# Replacing residues in a nanobody against a GIY-YIG nuclease family protein

The target is a GIY-YIG nuclease family protein from Bacillaceae.

Target sequence: MYGWLVTDAMIKSSDVGKKGWRTGLPDRGIYRFYNSDGELLYIGWSTVLLERILEHIRGRSSNSKEFHHEISTILITAAKNFDNVFKYNKNVDDVEKLMVRALNPKYNKVFKKGYSNKRKPWK

Starting nanobody sequence: QVQLVESGGGLVQAGGSLRLSCAASGFTISSASAYWYRQAPGKEREWVAAIYRRKDEKRYADSVKGRFTISRDNAKNTVYLQMNSLKPEDTAVYYCNVLGFAGDVPLQEYWGQGTQVTVSA

This is the structural model for those sequences.
Amino acid sequence: MYGWLVTDAMIKSSDVGKKGWRTGLPDRGIYRFYNSDGELLYIGWSTVLLERILEHIRGRSSNSKEFHHEISTILITAAKNFDNVFKYNKNVDDVEKLMVRALNPKYNKVFKKGYSNKRKPWK
Amino acid sequence: QVQLVESGGGLVQAGGSLRLSCAASGFTISSASAYWYRQAPGKEREWVAAIYRRKDEKRYADSVKGRFTISRDNAKNTVYLQMNSLKPEDTAVYYCNVLGFAGDVPLQEYWGQGTQVTVSA
């Protein structure tokens, strides 16, 4: 069973950036963005997860420029949930690739079924 | 006690039909979004269908369009996947996934344990 089945936190986009919003949240892992209807918009990975989420919500990321206004719900899976799945060859692309292919988010362009991966989805 | 329980899987010949059920207890699916995924042996889990919490909008993977229908029965607190014209390629464990809300407030993500569907040639 892959670690992405674990949800460590679920927060509203409207809470991002408010005083204390980072408290208790993991800062390394996978995030999933859903709109207010529950449609999965985007999946990403980050080692500075909370800063990356803030960039997306504020429209400061080219990866979410088209949809950042739609983001309503954010699900977080902490990196610790993946360490046992991806041994010494572990790569953020492998975890993200598996989740993007499995969940088919609306706006991810890389790692879609049939896509040859040459690009990391986050930096 | 919050649970999702899938049922309705089984062995069926190609061209046959099955209806999968995903029964929720401990929360109400009427304001939830629901999804079906499947995983064949040795393969990655893949998305099959979704029904969204508002407007009852539905989406399907290309491989199942026209053959599968997702629906919801709020009185029974259950999501269904009607599978028609089944092919051996549809053989997999099918998983129900639900994202629950109270109004616009996200509550919890739930996964079922899966139900096996086997389609013989």

However plausible they look, the structures and binding effects described here are computed predictions, not measurements.

## Design 1: E109I

The starting nanobody is our first reference, meaning the best design so far, on which each new one is built. E109I replaces Glu109 in its CDR3 loop, which hydrogen-bonds to the target's Thr7, forms a salt bridge with Arg32 and rests against Leu75.

Predicted affinity falls sharply, and no reliable binding pose emerges. Isoleucine can make neither polar interaction, which probably explains the loss.

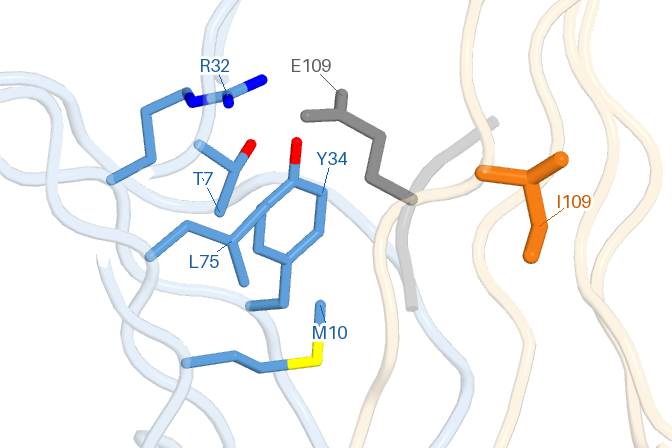
E109I beside target Thr7, Arg32 and Leu75, with the old side chain in gray, the new one in orange and target residues in blue. Dashes in these pictures mark polar contacts in a single prediction; the description keeps to bonds found in a majority of the models.

## Design 2: Y35L

Tyr35, in CDR1, hydrogen-bonds to the backbone of the target's Gly38. Changing it to leucine is predicted to be very harmful. The nanobody can no longer be placed with confidence, plausibly because leucine is shorter and has no hydroxyl to offer that backbone.

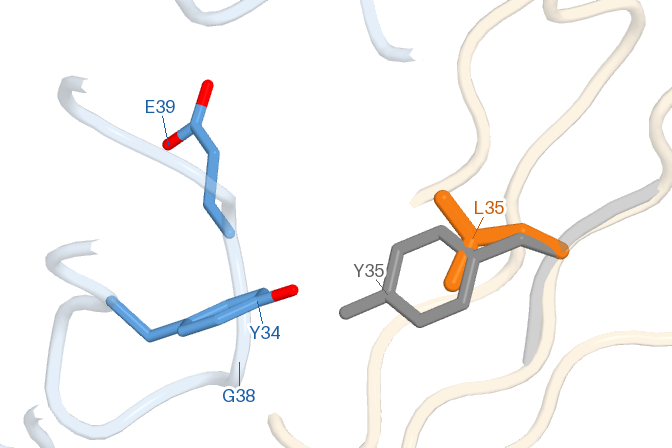
Y35L near target Tyr34, Gly38 and Glu39.

## Design 3: S33D, R54G, R59F and L99N

In the reference, Ser33 bonds to the backbone of target Asp37, and Arg54 lies against the same residue. The nanobody's Arg59 has no stable partner, while its Leu99 touches target Met10, Tyr34 and Leu75.

With all four replaced, predicted affinity falls steeply, and the pose is uncertain. An acid near target Asp37 and a polar group on a hydrophobic patch are both reasonable suspects, but their effects cannot be separated.

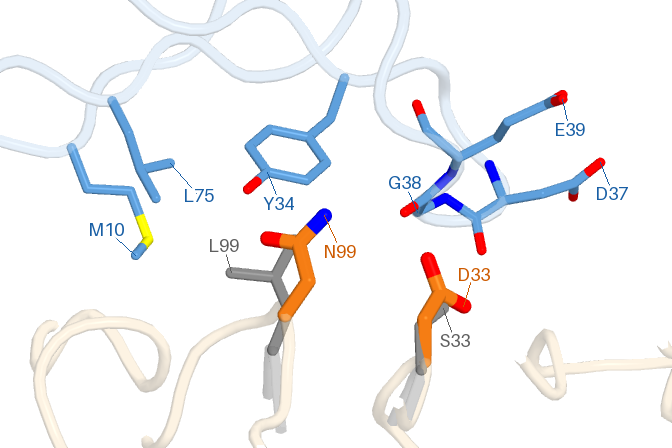
L99N and S33D with target Met10, Tyr34, Asp37 and Leu75.

## Design 4: Y35H and Y52R

Two nanobody tyrosines change here: Tyr35, bonded to target Gly38, and Tyr52 of CDR2, which covers target Asp37, Gly38 and Glu39.

The pair is predicted to be strongly harmful, and no convincing complex forms. Arginine might seem suited to this acidic loop, but any attraction may be outweighed by losing a flat ring at 52 or tyrosine's reach at 35.

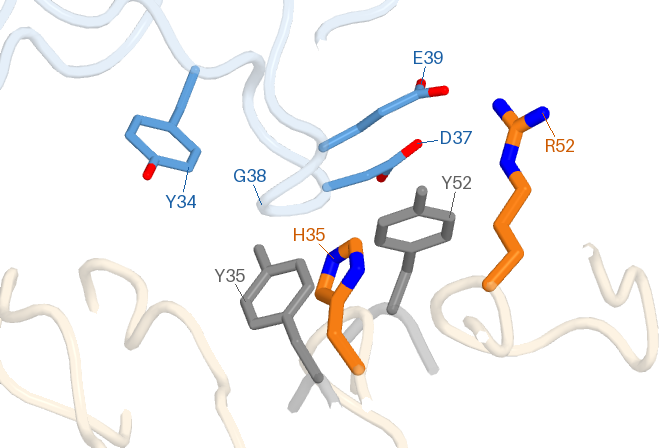
Y52R and Y35H around target Asp37, Gly38 and Glu39.

## Design 5: V105Y

Val105 in CDR3 only grazes the target's Lys12. With tyrosine in its place, predicted affinity rises, and this design becomes the reference.

Tyr105 lies against target Lys12 and hydrogen-bonds to Asp15, so its length and polar tip likely reach a surface that valine cannot. Elsewhere in the nanobody, Tyr35 gains a bond to the backbone of target Leu40, and Ser33 moves its backbone bond from target Asp37 to Gly38.

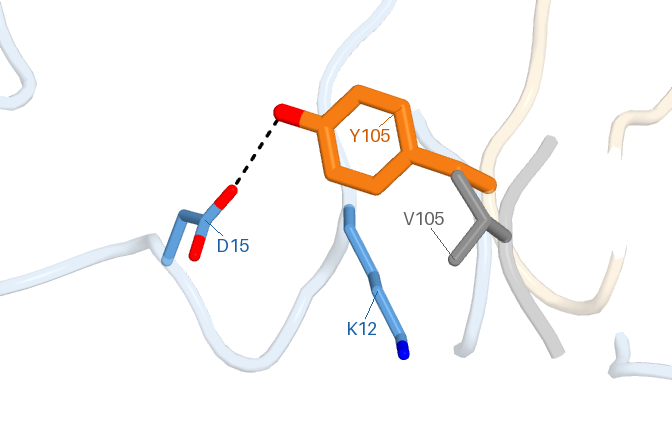
V105Y next to target Lys12 and Asp15.

## Design 6: Y52F

This replacement removes just the hydroxyl from Tyr52, whose side chain sits over target Asp37, Gly38 and Glu39. It is predicted to be helpful and joins V105Y in the reference.

Phe52 still touches target Asp37 and Glu39 and gains no partner, so the contacts offer no clear explanation. Perhaps the hydroxyl was costly to bury without a hydrogen bond to the target.

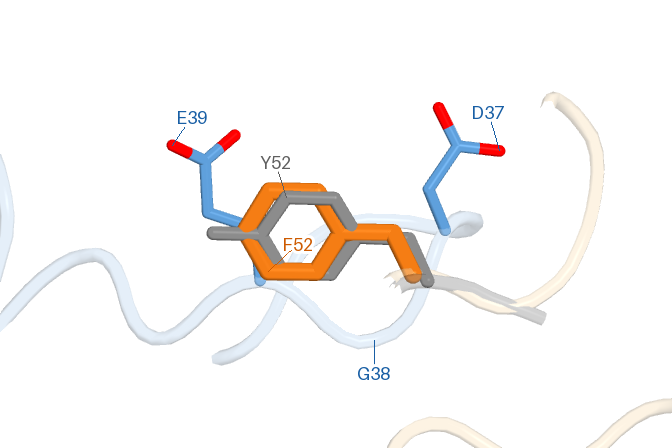
Y52F with target Asp37, Gly38 and Glu39.

## Design 7: Y35Q and L107P

The nanobody's Tyr35 now bonds to the backbones of target Gly38 and Leu40, whereas its Leu107 merely brushes target Met10. When they become glutamine and proline, predicted affinity falls a long way.

Gln35 finds no lasting contact. Pro107 meets target Thr73, but the nanobody's Leu99 leaves target Met10 and Leu75. The missing tyrosine bonds are a likely cause, though proline could also distort CDR3.

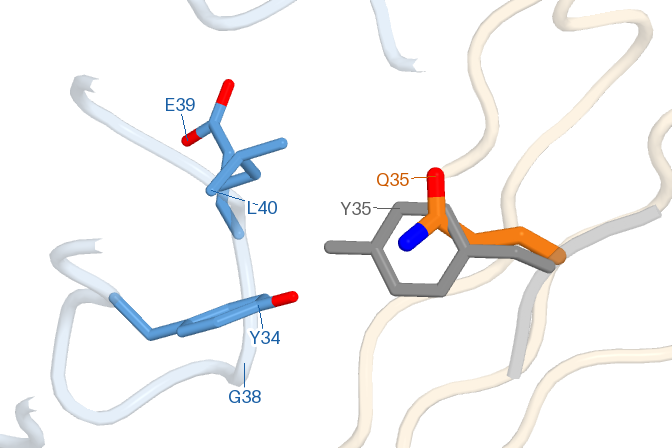
Y35Q beside target Gly38, Glu39 and Leu40.

## Design 8: S33Q

Ser33 in CDR1 nestles against target Gly38 and bonds to its backbone. Glutamine here is predicted to be highly harmful, leaving no trustworthy pose. It can form hydrogen bonds too, but its amide may sit too far out to reproduce serine's close interaction.

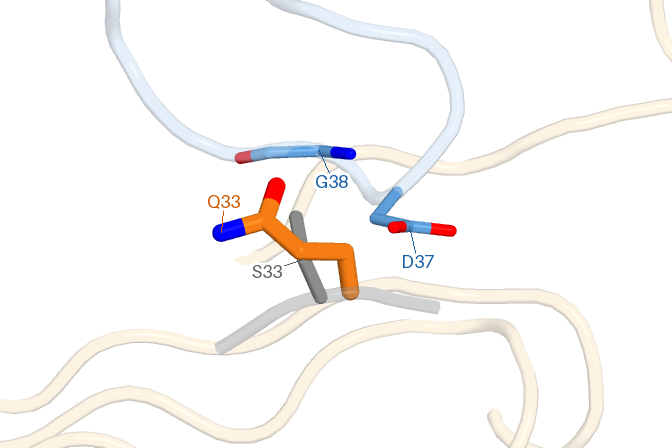
S33Q near target Asp37 and Gly38.

## Design 9: R53H

Arg53 in CDR2 bonds to the backbone of target Ser36, and both leans on Asp37 and pairs with it backbone to backbone. With histidine, predicted affinity falls sharply.

His53 keeps all these interactions, so the local contacts do not explain the result. Changes further away may matter: the nanobody's Phe52 loses target Asp37, and its Leu99 loses target Met10.

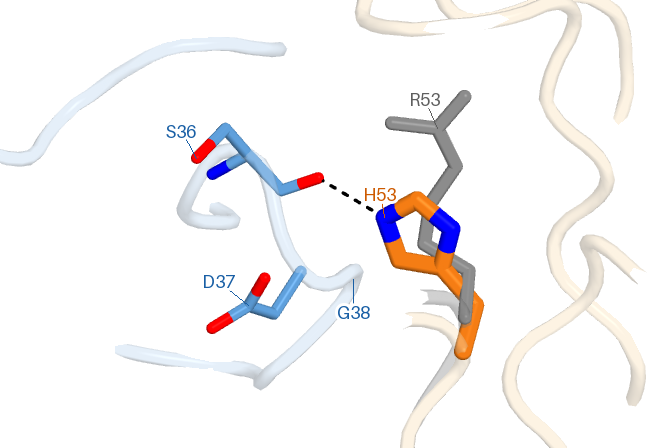
R53H alongside target Ser36, Asp37 and Gly38.

## Design 10: Y35I

Isoleucine takes the place of Tyr35, the nanobody's link to the backbones of target Gly38 and Leu40. The replacement is predicted to be very harmful.

Ile35 makes no consistent contact with the target. Together with Y35L, this suggests that hydrophobic bulk is insufficient here, and that the site needs a hydroxyl held out on a long, rigid ring.

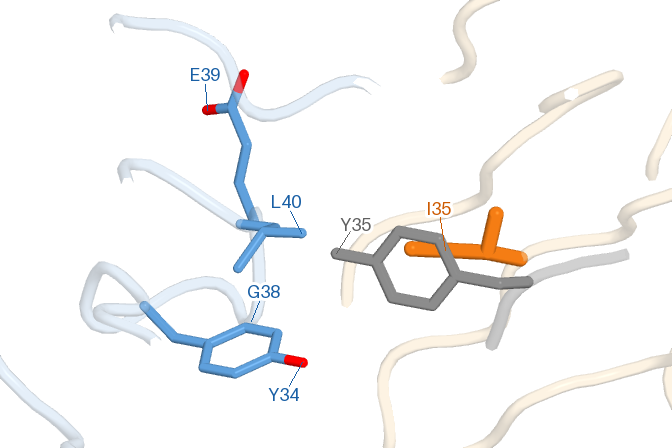
Y35I with target Tyr34, Gly38 and Leu40.

## Design 11: S33T

S33T adds a methyl group to Ser33, which touches and hydrogen-bonds to target Gly38. Predicted affinity is essentially unchanged, and the reference keeps serine.

Thr33 stays against target Gly38 and bonds to the backbone of Asp37 instead. A short side chain with a hydroxyl seems able to serve this loop in either arrangement.

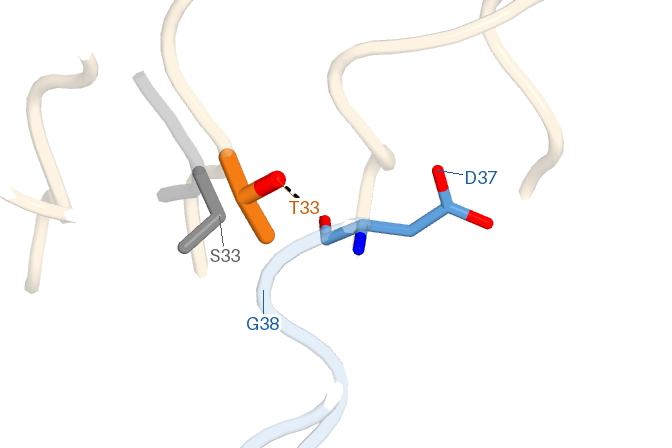
S33T beside target Asp37 and Gly38.

## Design 12: S33T, Y35I, P106Q and L107I

The replacements at Ser33 and Tyr35, both bonded to target Gly38, now come with two in CDR3. There, Pro106 rests on target Met10, Lys12 and Thr73, and Leu107 skims Met10.

Predicted affinity falls heavily, and the nanobody shifts on the target. Thr33 bonds to target Asp37, but Ile35 has no stable partner, and Gln106 and Ile107 hardly reach target Met10. Y35I was very damaging alone and could account for this, so we learn little about the CDR3 changes.

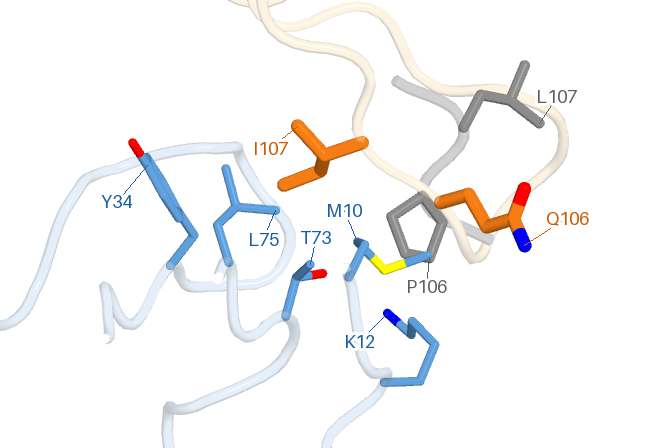
P106Q and L107I near target Met10, Lys12 and Thr73.

## Design 13: L107T and Q108G

Leu107 and Gln108 in CDR3 each make only glancing contact with target Met10. Exchanging them for threonine and glycine is predicted to be helpful, and both replacements enter the reference.

The new residues remain just as marginal, and the nanobody's Leu99 even loses target Met10. Contacts do not account for the gain, though smaller residues might let the loop settle with less strain.

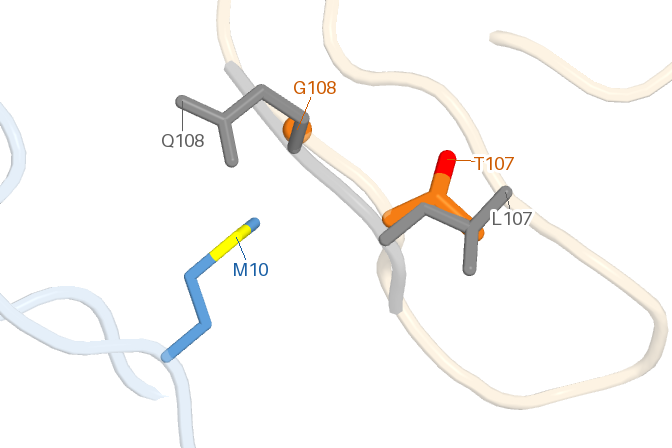
L107T and Q108G with target Met10.

## Design 14: S33R and Y110F

Ser33 holds the backbone of target Gly38, while Tyr110 in CDR3 lies against target Met1. With arginine and phenylalanine at these positions, predicted affinity falls.

Arg33 preserves the Gly38 bond, so a long residue can be accommodated. However, the nanobody's Tyr35 loses its own bond there, its Trp47 loses a backbone bond to target Ala102, and Phe110 has no regular contact. Either replacement could be responsible.

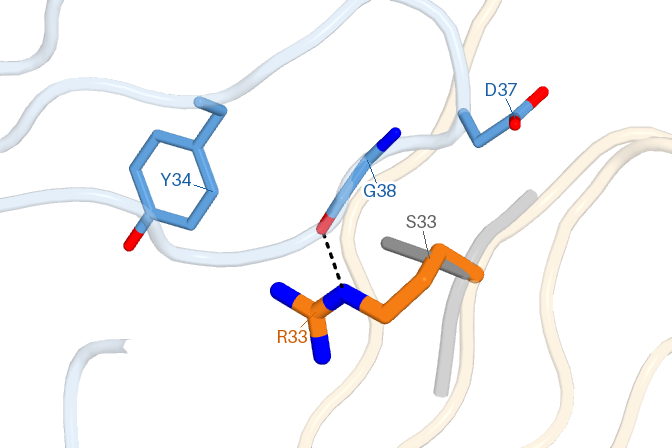
S33R among target Tyr34, Asp37 and Gly38.

## Design 15: E57R, D104K, P106I and G108L

Glu57 in CDR2 sits near target Asp37, which is also negative. In CDR3, Asp104 uses its backbone to bond to target Lys12, Pro106 touches target Met10, Lys12 and Thr73, and Gly108 scarcely meets Met10.

Predicted affinity rises, and all four replacements pass into the reference. Arg57 forms salt bridges with target Asp37 and Glu39. Ile106 fits against target Met10, Tyr34, Thr73 and Leu75, with a backbone bond to Thr73. The backbone of Lys104 bonds to target Ser72, and Leu108 stays peripheral.

Turning repulsion into attraction and covering more of the hydrophobic patch are both plausible contributors, although neither is tested alone.

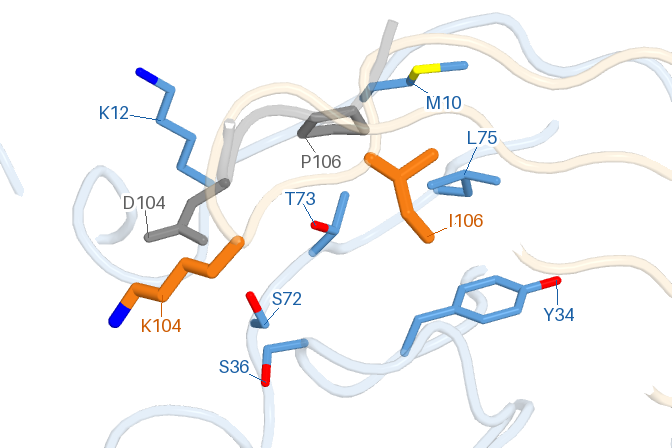
P106I and D104K with target Met10, Lys12, Tyr34, Ser72, Thr73 and Leu75.

## Design 16: I106F

The nanobody's Ile106 occupies the patch formed by target Met10, Tyr34, Thr73 and Leu75. Enlarging it to phenylalanine is predicted to be harmful.

Phe106 keeps the same partners and backbone bond, so the cause is unclear. The salt bridge from framework Glu44 to target Arg101 disappears, hinting that the ring may alter how the whole nanobody sits.

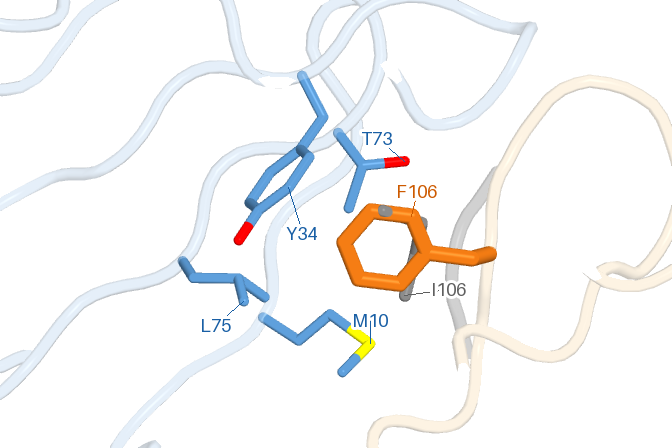
I106F beside target Met10, Tyr34, Thr73 and Leu75.

## Design 17: S33A, R53V, K104D and Y105D

In the reference, Ser33 and Arg53 bond to the backbones of target Asp37 and Ser36, respectively. Lys104 bonds through its backbone to target Ser72, and Tyr105 now touches target Lys12 and Ser72 while bonding to Ser14.

Replacing all four makes predicted affinity fall. Asp105 gains a salt bridge with target Lys12, and Asp104 keeps the Ser72 bond. Ala33 touches target Gly38 without bonding, while Val53 bonds through its backbone to target Asp37 but loses Ser36. The new interactions apparently fail to repay those given up.

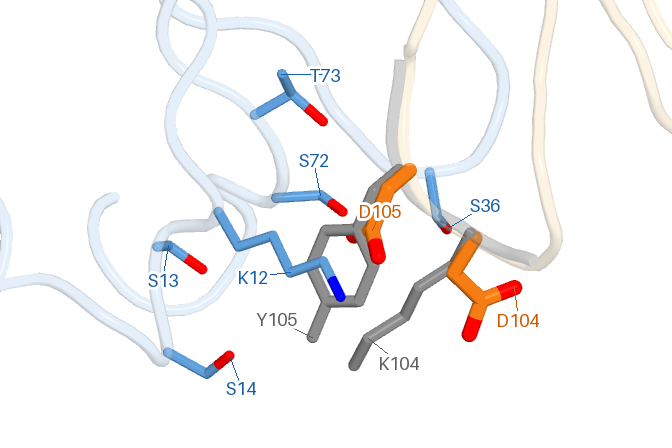
Y105D and K104D near target Lys12, Ser14, Ser36 and Ser72.

## Design 18: K104N

Lys104 in CDR3 reaches target Ser72 through a backbone hydrogen bond. Asparagine is predicted to be harmless but brings no clear gain, so lysine stays.

Asn104 retains that bond and touches target Ser36, while neighboring Tyr105 loses its bond to target Ser14. The position is probably tolerant because its main contact needs no particular side chain.

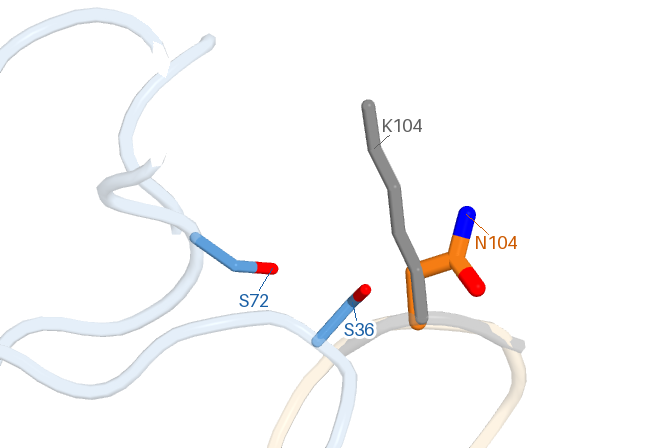
K104N with target Ser36 and Ser72.

## The resulting nanobody: Y52F, E57R, D104K, V105Y, P106I, L107T and Q108L

Design 15 is the best overall, with a confidently modelled interface and predicted affinity far above that of the starting nanobody.

Final sequence: QVQLVESGGGLVQAGGSLRLSCAASGFTISSASAYWYRQAPGKEREWVAAIFRRKDRKRYADSVKGRFTISRDNAKNTVYLQMNSLKPEDTAVYYCNVLGFAGKYITLEYWGQGTQVTVSA

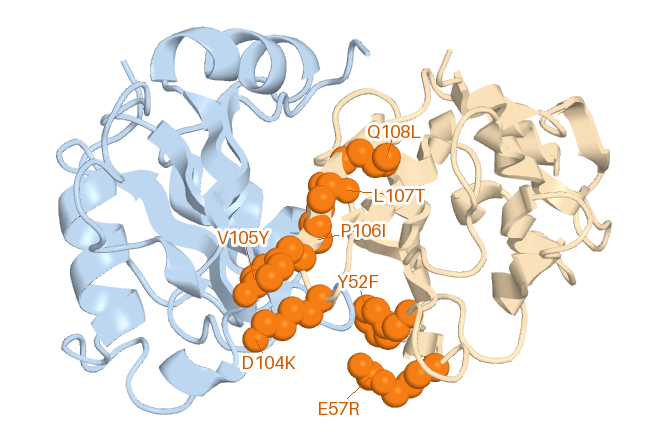
The whole final complex, with the target in pale blue, the nanobody in pale orange and side chains that differ from the start as orange spheres.

## What this target wants from a binder

Along the target's acidic loop, Ser36 to Leu40, the predictions favor well-placed hydrogen bonds to the backbone. On the nanobody, that means tyrosine at 35, serine or threonine at 33, and arginine over histidine at 53. Phenylalanine is preferred to tyrosine at 52, and Arg57, introduced as part of a group, complements the loop's charge.

In CDR3, the predictions favor Glu109 opposite target Arg32 and Thr7, and Tyr105 against target Lys12. Isoleucine at 106 suits the target's patch around Met10, Tyr34 and Leu75 better than phenylalanine does. Nanobody position 104 accepts lysine or asparagine, and 107 and 108 make little contact. Framework residues Tyr37, Glu44 and Trp47 engage the target between Leu98 and Asn104, while the nanobody's Arg45 and Trp111 meet target Trp4, but none of these is varied.

The predictions argue against trading the nanobody's polar anchors, Tyr35 and Glu109, for aliphatic residues, against glutamine at 33, and against assuming that a bigger side chain improves a patch that is already covered.